# A nanobody against Glutaredoxin 4

The target was Glutaredoxin 4: MSTTIEKIQRQIAENPILLYMKGSPKLPSCGFSAQAVQALAACGERFAYVDILQNPDIRAELPKYANWPTFPQLWVDGELVGGCDIVIEMYQRGELQQLIKETAAKYKSEEPDAE

The starting nanobody, numbered sequentially along its chain, was: QVQLVESGGGLVQAGGSLRLSCAASGFTVFVKRMGWYRQAPGKQRELVAAIRYVVNIDYADFVEGRFTISRGNAKNTVYLQMNSLSVEDTAVYYCATLPSRYKKGEKSYWGQGTQVTVSS

Structure prediction before any mutation:
Amino acid sequence: MSTTIEKIQRQIAENPILLYMKGSPKLPSCGFSAQAVQALAACGERFAYVDILQNPDIRAELPKYANWPTFPQLWVDGELVGGCDIVIEMYQRGELQQLIKETAAKYKSEEPDAE
Amino acid sequence: QVQLVESGGGLVQAGGSLRLSCAASGFTVFVKRMGWYRQAPGKQRELVAAIRYVVNIDYADFVEGRFTISRGNAKNTVYLQMNSLSVEDTAVYYCATLPSRYKKGEKSYWGQGTQVTVSS
Repeated sequence: MSTTIEKIQRQIAENPILLYMKGSPKLPSCGFSAQAVQALAACGERFAYVDILQNPDIRAELPKYANWPTFPQLWVDGELVGGCDIVIEMYQRGELQQLIKETAAKYKSEEPDAE
Repeated sequence: QVQLVESGGGLVQAGGSLRLSCAASGFTVFVKRMGWYRQAPGKQRELVAAIRYVVNIDYADFVEGRFTISRGNAKNTVYLQMNSLSVEDTAVYYCATLPSRYKKGEKSYWGQGTQVTVSS
């Protein structure tokens, strides 16, 4: 149907830990994205990101697809976890670290000898 | 080792309430899709409710707002609050992990079940 929806679905399916944000992890473009990515990065596992300022089709379509109106959006294991406030709260409770570690381990053990 | 232990079942009059608990060990309930299923004698097992993360909660149509799934992360426990019970809710209720949509072959784990009996 929509090529943008198909793109979003593929990104979520192919990236076990995925952050949609304004800017990049190196150069976040808003305070909410900066806080979320800082917390995510502190968990110590690799993650993918999409800069929605450079992807206006995704910026327009993802809130409707996710039924979640704001950015950033953290997606883990194919499902929306939440935005900045949820990510920060989970980090403060140690829950984000647990989730990220277990997700990384789950997909690492499923991929035989990726080079 | 993964283990799920249900409790809170019993006999209750129609219109009454019960709260089921599912204590988990060997994994963190927050990181898994967790669900309650039920099975009446001679019937197929059917999903009642499922939860993952914060915003991912689903209910079967027959729940009709009467049941609420929740979890207590500090106790590593999933709950099912059941209100306005009717005779048709009589079943063994099971706690389970549900597979991820995107991970092939992910194993589901099941508890032993807890009996809920609703008398008229």

All structures and binding effects were computed rather than measured, and may be mistaken.

## Contacts from the three CDR loops

Trial 1 combined F30D in CDR1 with S100R in CDR3, a predicted regression from the starting design, which remained the baseline. F30 had rested against M90 on a target helix, and S100 had hydrogen-bonded to the target's D77. The variant could not be placed reliably on the target. A charge beside methionine or a long arginine in serine's place might have been responsible, but neither was tested alone.

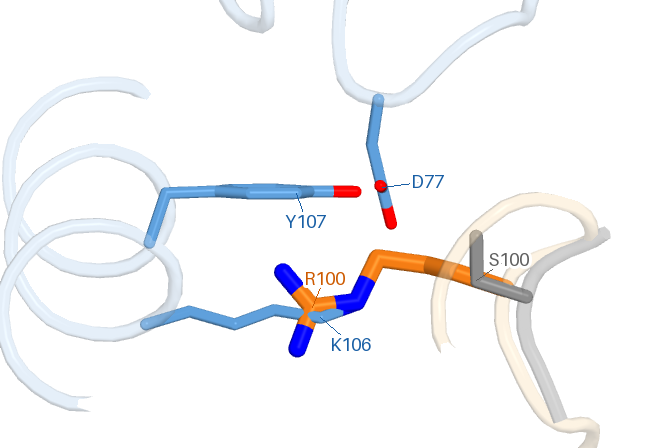
S100R is laid onto the earlier design's pose, with the old side chain gray, the new one orange and target residues D77, K106 and Y107 blue. Here and below, any dashes link polar atoms that lie close in one sampled model; some don't hold up in repeat predictions, and the text doesn't count them.

According to the prediction, V55D in trial 2 made the binder worse at holding the target. This CDR2 valine had touched W68 in a target loop, and the aspartate variant gave no dependable complex. A carboxylate is costly to remove from water and probably made a poor partner for the tryptophan ring.

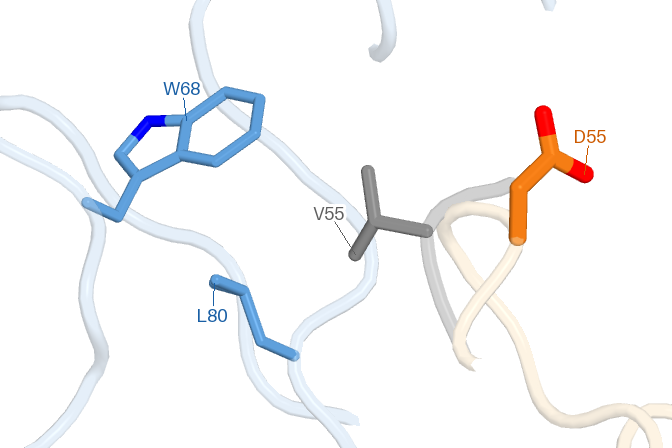
V55D is shown beside target residues W68 and L80.

In trial 3, the binder bearing V31I and R33Y, both in CDR1, was predicted to underperform the baseline. V31 had lain against the target's helical Q98 and L99, while R33 had formed a salt bridge with its E79. The variant's placement was uncertain, leaving no new contacts by which to judge either change.

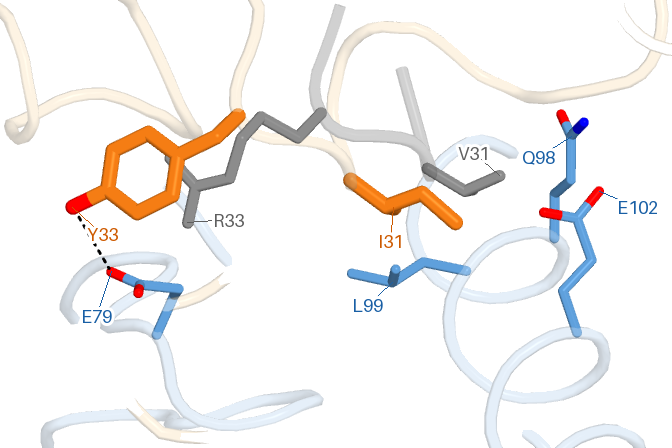
V31I and R33Y appear with target residues E79, Q98, L99 and E102.

Trial 4 tested R33Y alone and gave a computed step back from the baseline. Again no trustworthy complex emerged, so this change was harmful without V31I. Tyrosine could not replace arginine's positive charge opposite the target's E79, and its rigid ring may also have fitted poorly.

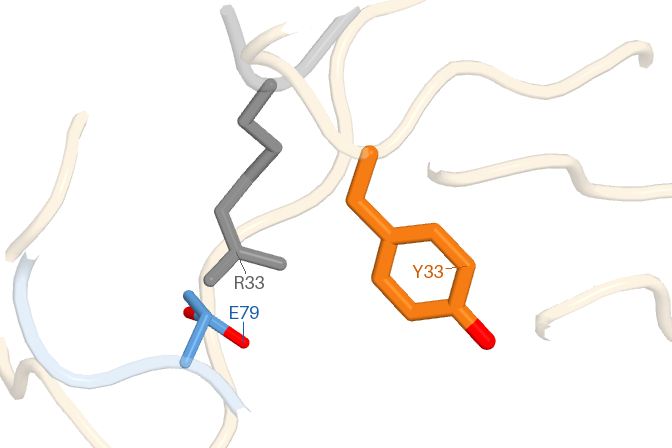
R33Y is shown with target residue E79.

## CDR3, CDR1 and the target's helices

In trial 5, the prediction was that Y102L in CDR3 made the binder far better at holding the target, and this variant became the baseline. Tyrosine had touched the target's A13 and G78. Leucine kept both and also reached its D77 and Y107, suggesting that a branched aliphatic side chain fitted better where the loop met the helices. Elsewhere, the binder's R52 settled against target E79 while R33 lost its salt bridge to that residue, so the bridge was apparently dispensable here.

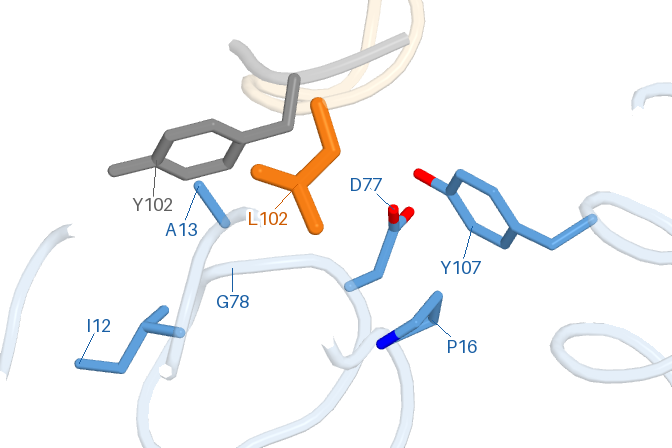
Y102L is shown among target residues A13, D77, G78 and Y107.

The binder bearing V31Y in trial 6 fell short of the new baseline in the prediction. The CDR1 tyrosine retained valine's contact with target L99 and reached target E95, hydrogen-bonding to its backbone. However, the binder's T28 lost its hydrogen bond to target Q98. The ring may have been too large to fit without disturbing its own loop.

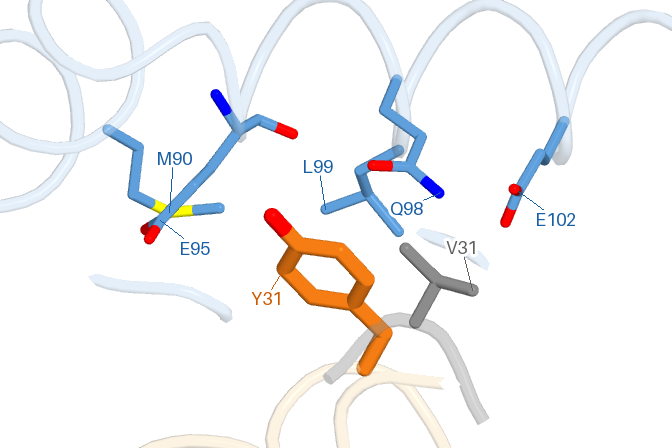
V31Y appears beside target residues E95, Q98 and L99.

Trial 7, K103W in CDR3, was a large predicted regression from the baseline. Lysine had lain along the target's K106 and hydrogen-bonded to its backbone. Tryptophan touched the target's K106 and E110 but lacked that bond. It also removed a positive charge near E110, and a bulky aromatic group probably suited this charged stretch of helix poorly.

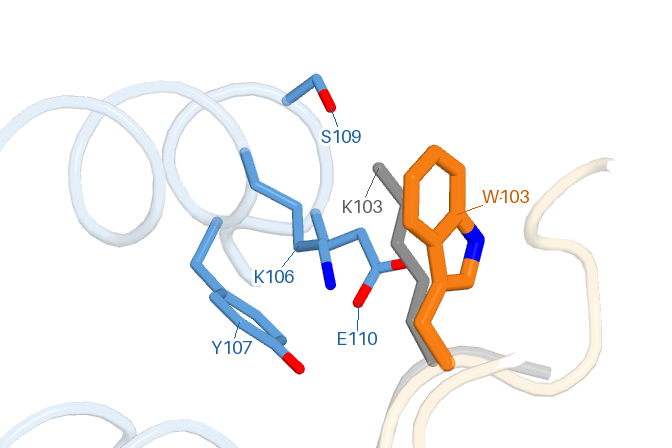
K103W is shown with target residues K106, Y107 and E110.

## CDR2 and the target's strands

As modelled in trial 8, Y53I left the binder far worse at holding the target. The CDR2 tyrosine had hydrogen-bonded to the backbone of target V76 while lying against the target's E79, V81 and L99. Isoleucine kept only E79 and V81, presumably because it was shorter and had no hydroxyl. Losses elsewhere included binder V54's contact with target I86 and binder S100's hydrogen bond to target K106.

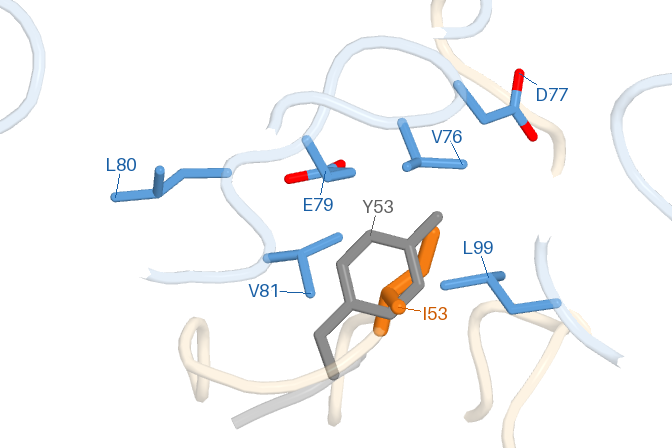
Y53I appears among target residues V76, E79, V81 and L99.

In trial 9, the binder carrying Y53R was predicted to fall far below the baseline. No reliable arrangement replaced the tyrosine's contacts. Although target E79 offered an opposite charge, arginine was probably a poor match for the target's nonpolar V81 and L99. Both changes at this position pointed to a need for an uncharged ring with a hydrogen-bonding tip.

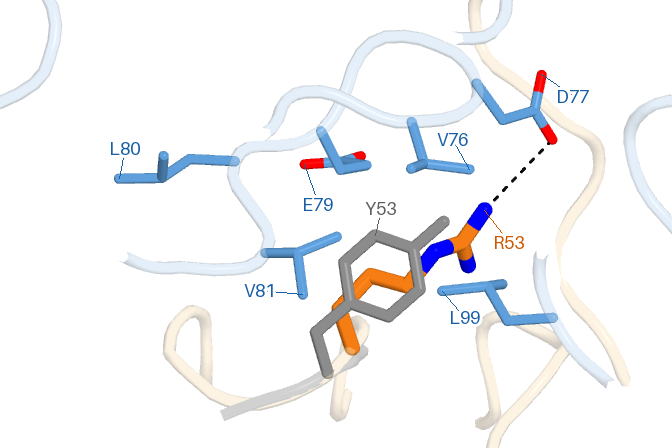
Y53R is shown with target residues V76, E79, V81 and L99.

Trial 10 introduced V55W, a large computed setback from the baseline. The tryptophan gave up valine's contact with target W68 and lay against the target's V81, G82 and I86 instead. CDR1 contacts shifted too: F30 exchanged target M90 for Q98, V31 reached target E102, and T28 lost its hydrogen bond to target Q98. The added bulk seemed to unsettle the fit well beyond its own site.

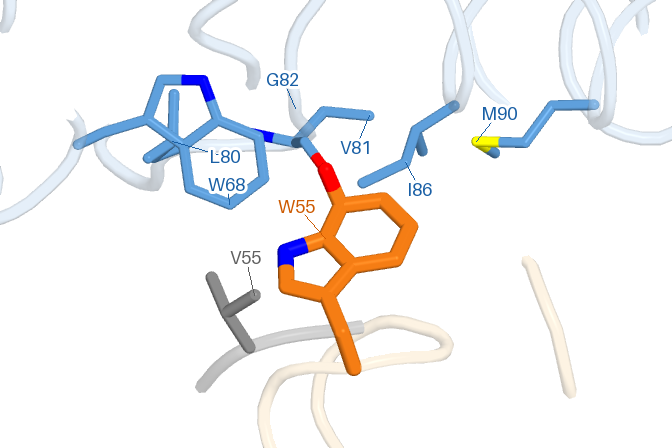
V55W appears with target residues W68, V81, G82 and I86.

## The CDR1 and CDR3 flanks

According to the prediction for trial 11, T28N and R101K together made the binder better at holding the target, and both entered the baseline. In CDR1, asparagine preserved threonine's hydrogen bond to target Q98, though not its close packing. In CDR3, lysine stayed against target E79 and added a salt bridge that arginine had not made. The binder's V31 also gained contact with target E102. The bridge was a plausible contributor, but the trial did not separate the changes.

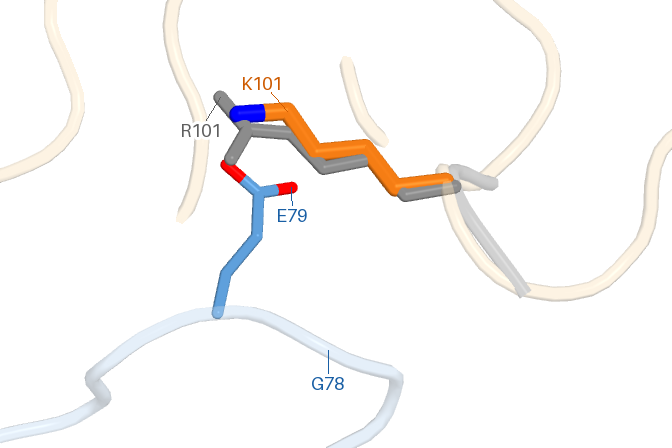
R101K is shown beside target residues G78 and E79.

The binder bearing V31I alone, in trial 12, outperformed the baseline in the prediction and replaced it. Valine had touched the target's L99 and E102, whereas isoleucine touched its Q98 and L99, and binder N28 lost its hydrogen bond to Q98. One extra carbon may have filled the space along the helix without tyrosine's bulk. In trial 3, any such benefit could have been hidden by R33Y.

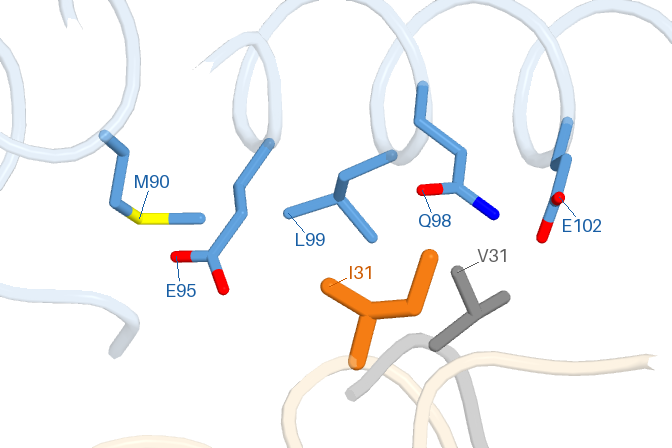
V31I appears with target residues Q98, L99 and E102.

Trial 13 paired K101R with K103R in CDR3 and was a predicted regression from the baseline. The arginines kept the respective salt bridges to target E79 and E110. Position 103 stayed against target K106 but traded contact with target Y107 for closer contact with E110. These small differences did not clearly explain the result, although conserving charge was evidently insufficient.

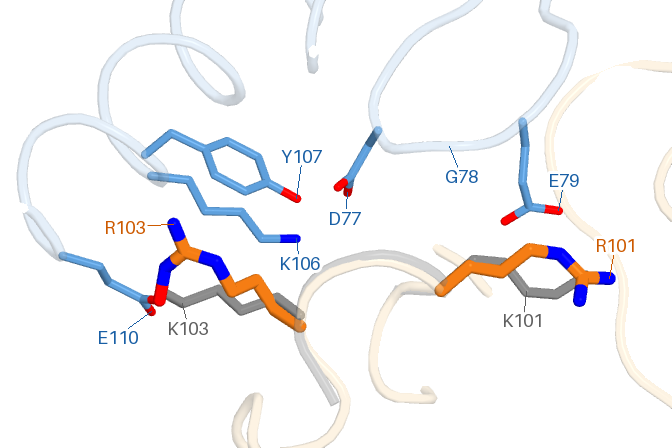
K101R and K103R are shown with target residues E79, K106, Y107 and E110.

In trial 14, L102Y was computed to make the binder far worse at holding the target. The restored tyrosine kept the target's A13 and G78 but lost its D77 and Y107, mirroring trial 5. Binder S100 gained a hydrogen bond to target K106, and binder E106 no longer sat close to the like charge of target D77, yet these did not compensate. Leucine's fit appeared to matter more.

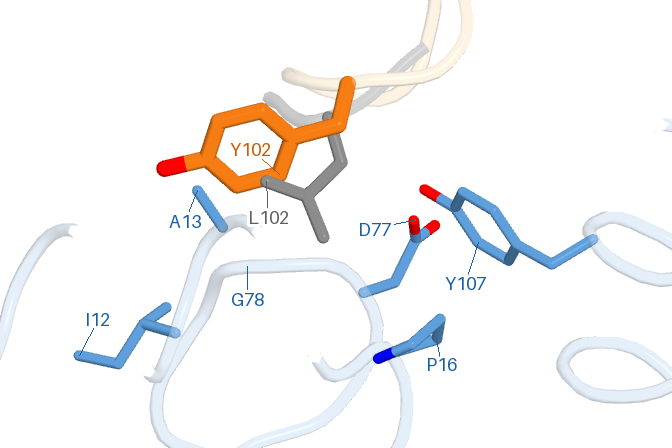
L102Y appears among target residues A13, D77, G78 and Y107.

The binder carrying N28T and K103R in trial 15 was predicted to underperform the baseline. N28 had only grazed the target's E95 and Q98, and threonine made a hydrogen bond to Q98. Arginine retained lysine's contacts and added a hydrogen bond to the backbone of target K106. The contacts therefore did not explain the decline. K103R was shared with trial 13, but each trial also reversed a change from trial 11, so the cause remained open.

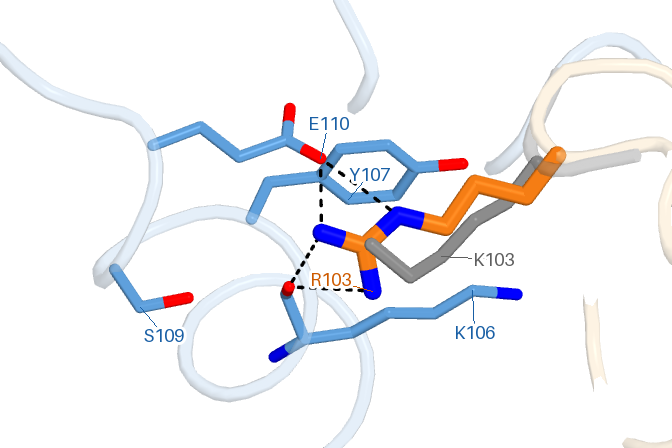
K103R is shown beside target residues K106, Y107 and E110.

## CDR2 at the strand backbone

Trial 16, N56K in CDR2, was a large predicted step back from the baseline. Asparagine had rested on target E79 and hydrogen-bonded to the backbone of target L80, whereas lysine only brushed the target's A66 and L80. Binder R52 also lost its salt bridge to target D77, which paired with binder R33 instead. A short amide positioned at the backbone was probably worth more than another positive charge near the acidic residues.

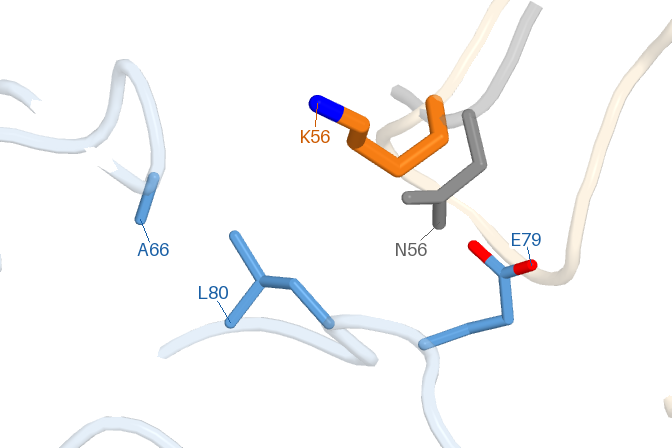
N56K appears with target residues A66, E79 and L80.

## The interface as a whole

The best design was that of trial 12, which carried T28N, V31I, R101K and Y102L and was predicted to bind far better than the start, in a confidently modelled complex.

Its sequence was: QVQLVESGGGLVQAGGSLRLSCAASGFNVFIKRMGWYRQAPGKQRELVAAIRYVVNIDYADFVEGRFTISRGNAKNTVYLQMNSLSVEDTAVYYCATLPSKLKKGEKSYWGQGTQVTVSS

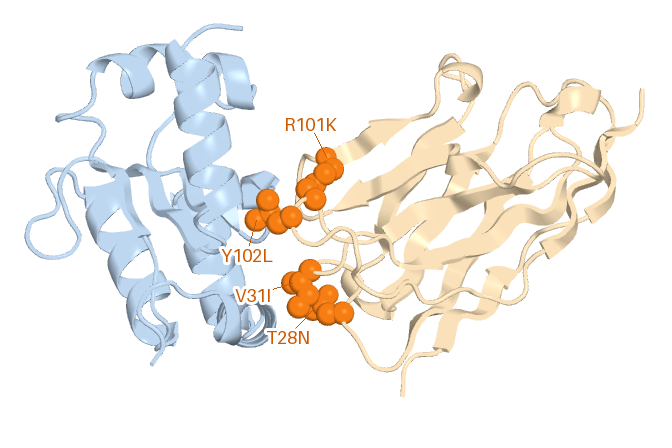
The whole final complex shows the target in pale blue, the binder in pale orange and the side chains that differ from the start as orange spheres.

The predictions favored a binder whose CDR2 lay along the target's strands, with Y53 and N56 hydrogen-bonding to the backbone and a compact, nonpolar V55 beside target W68. In CDR3 they strongly preferred leucine to tyrosine at 102, between the target's A13, D77, G78 and Y107. Lysines on either side, at 101 and 103, met target E79 and E110, although their advantage over arginine was seen only in paired changes. In CDR1 they favored isoleucine at 31, against target Q98 and L99. The binder's F30 on target M90, V54 on target I86 and R52 between target D77 and E79 also supported the modelled interface, but none was varied alone.

The predictions argued against large aromatics at binder positions 31, 33, 55, 102 and 103, against the charged replacements tried at 53, 55 and 56, and against shortening Y53. Overall, they favored side chains sized to their sites over added bulk or charge.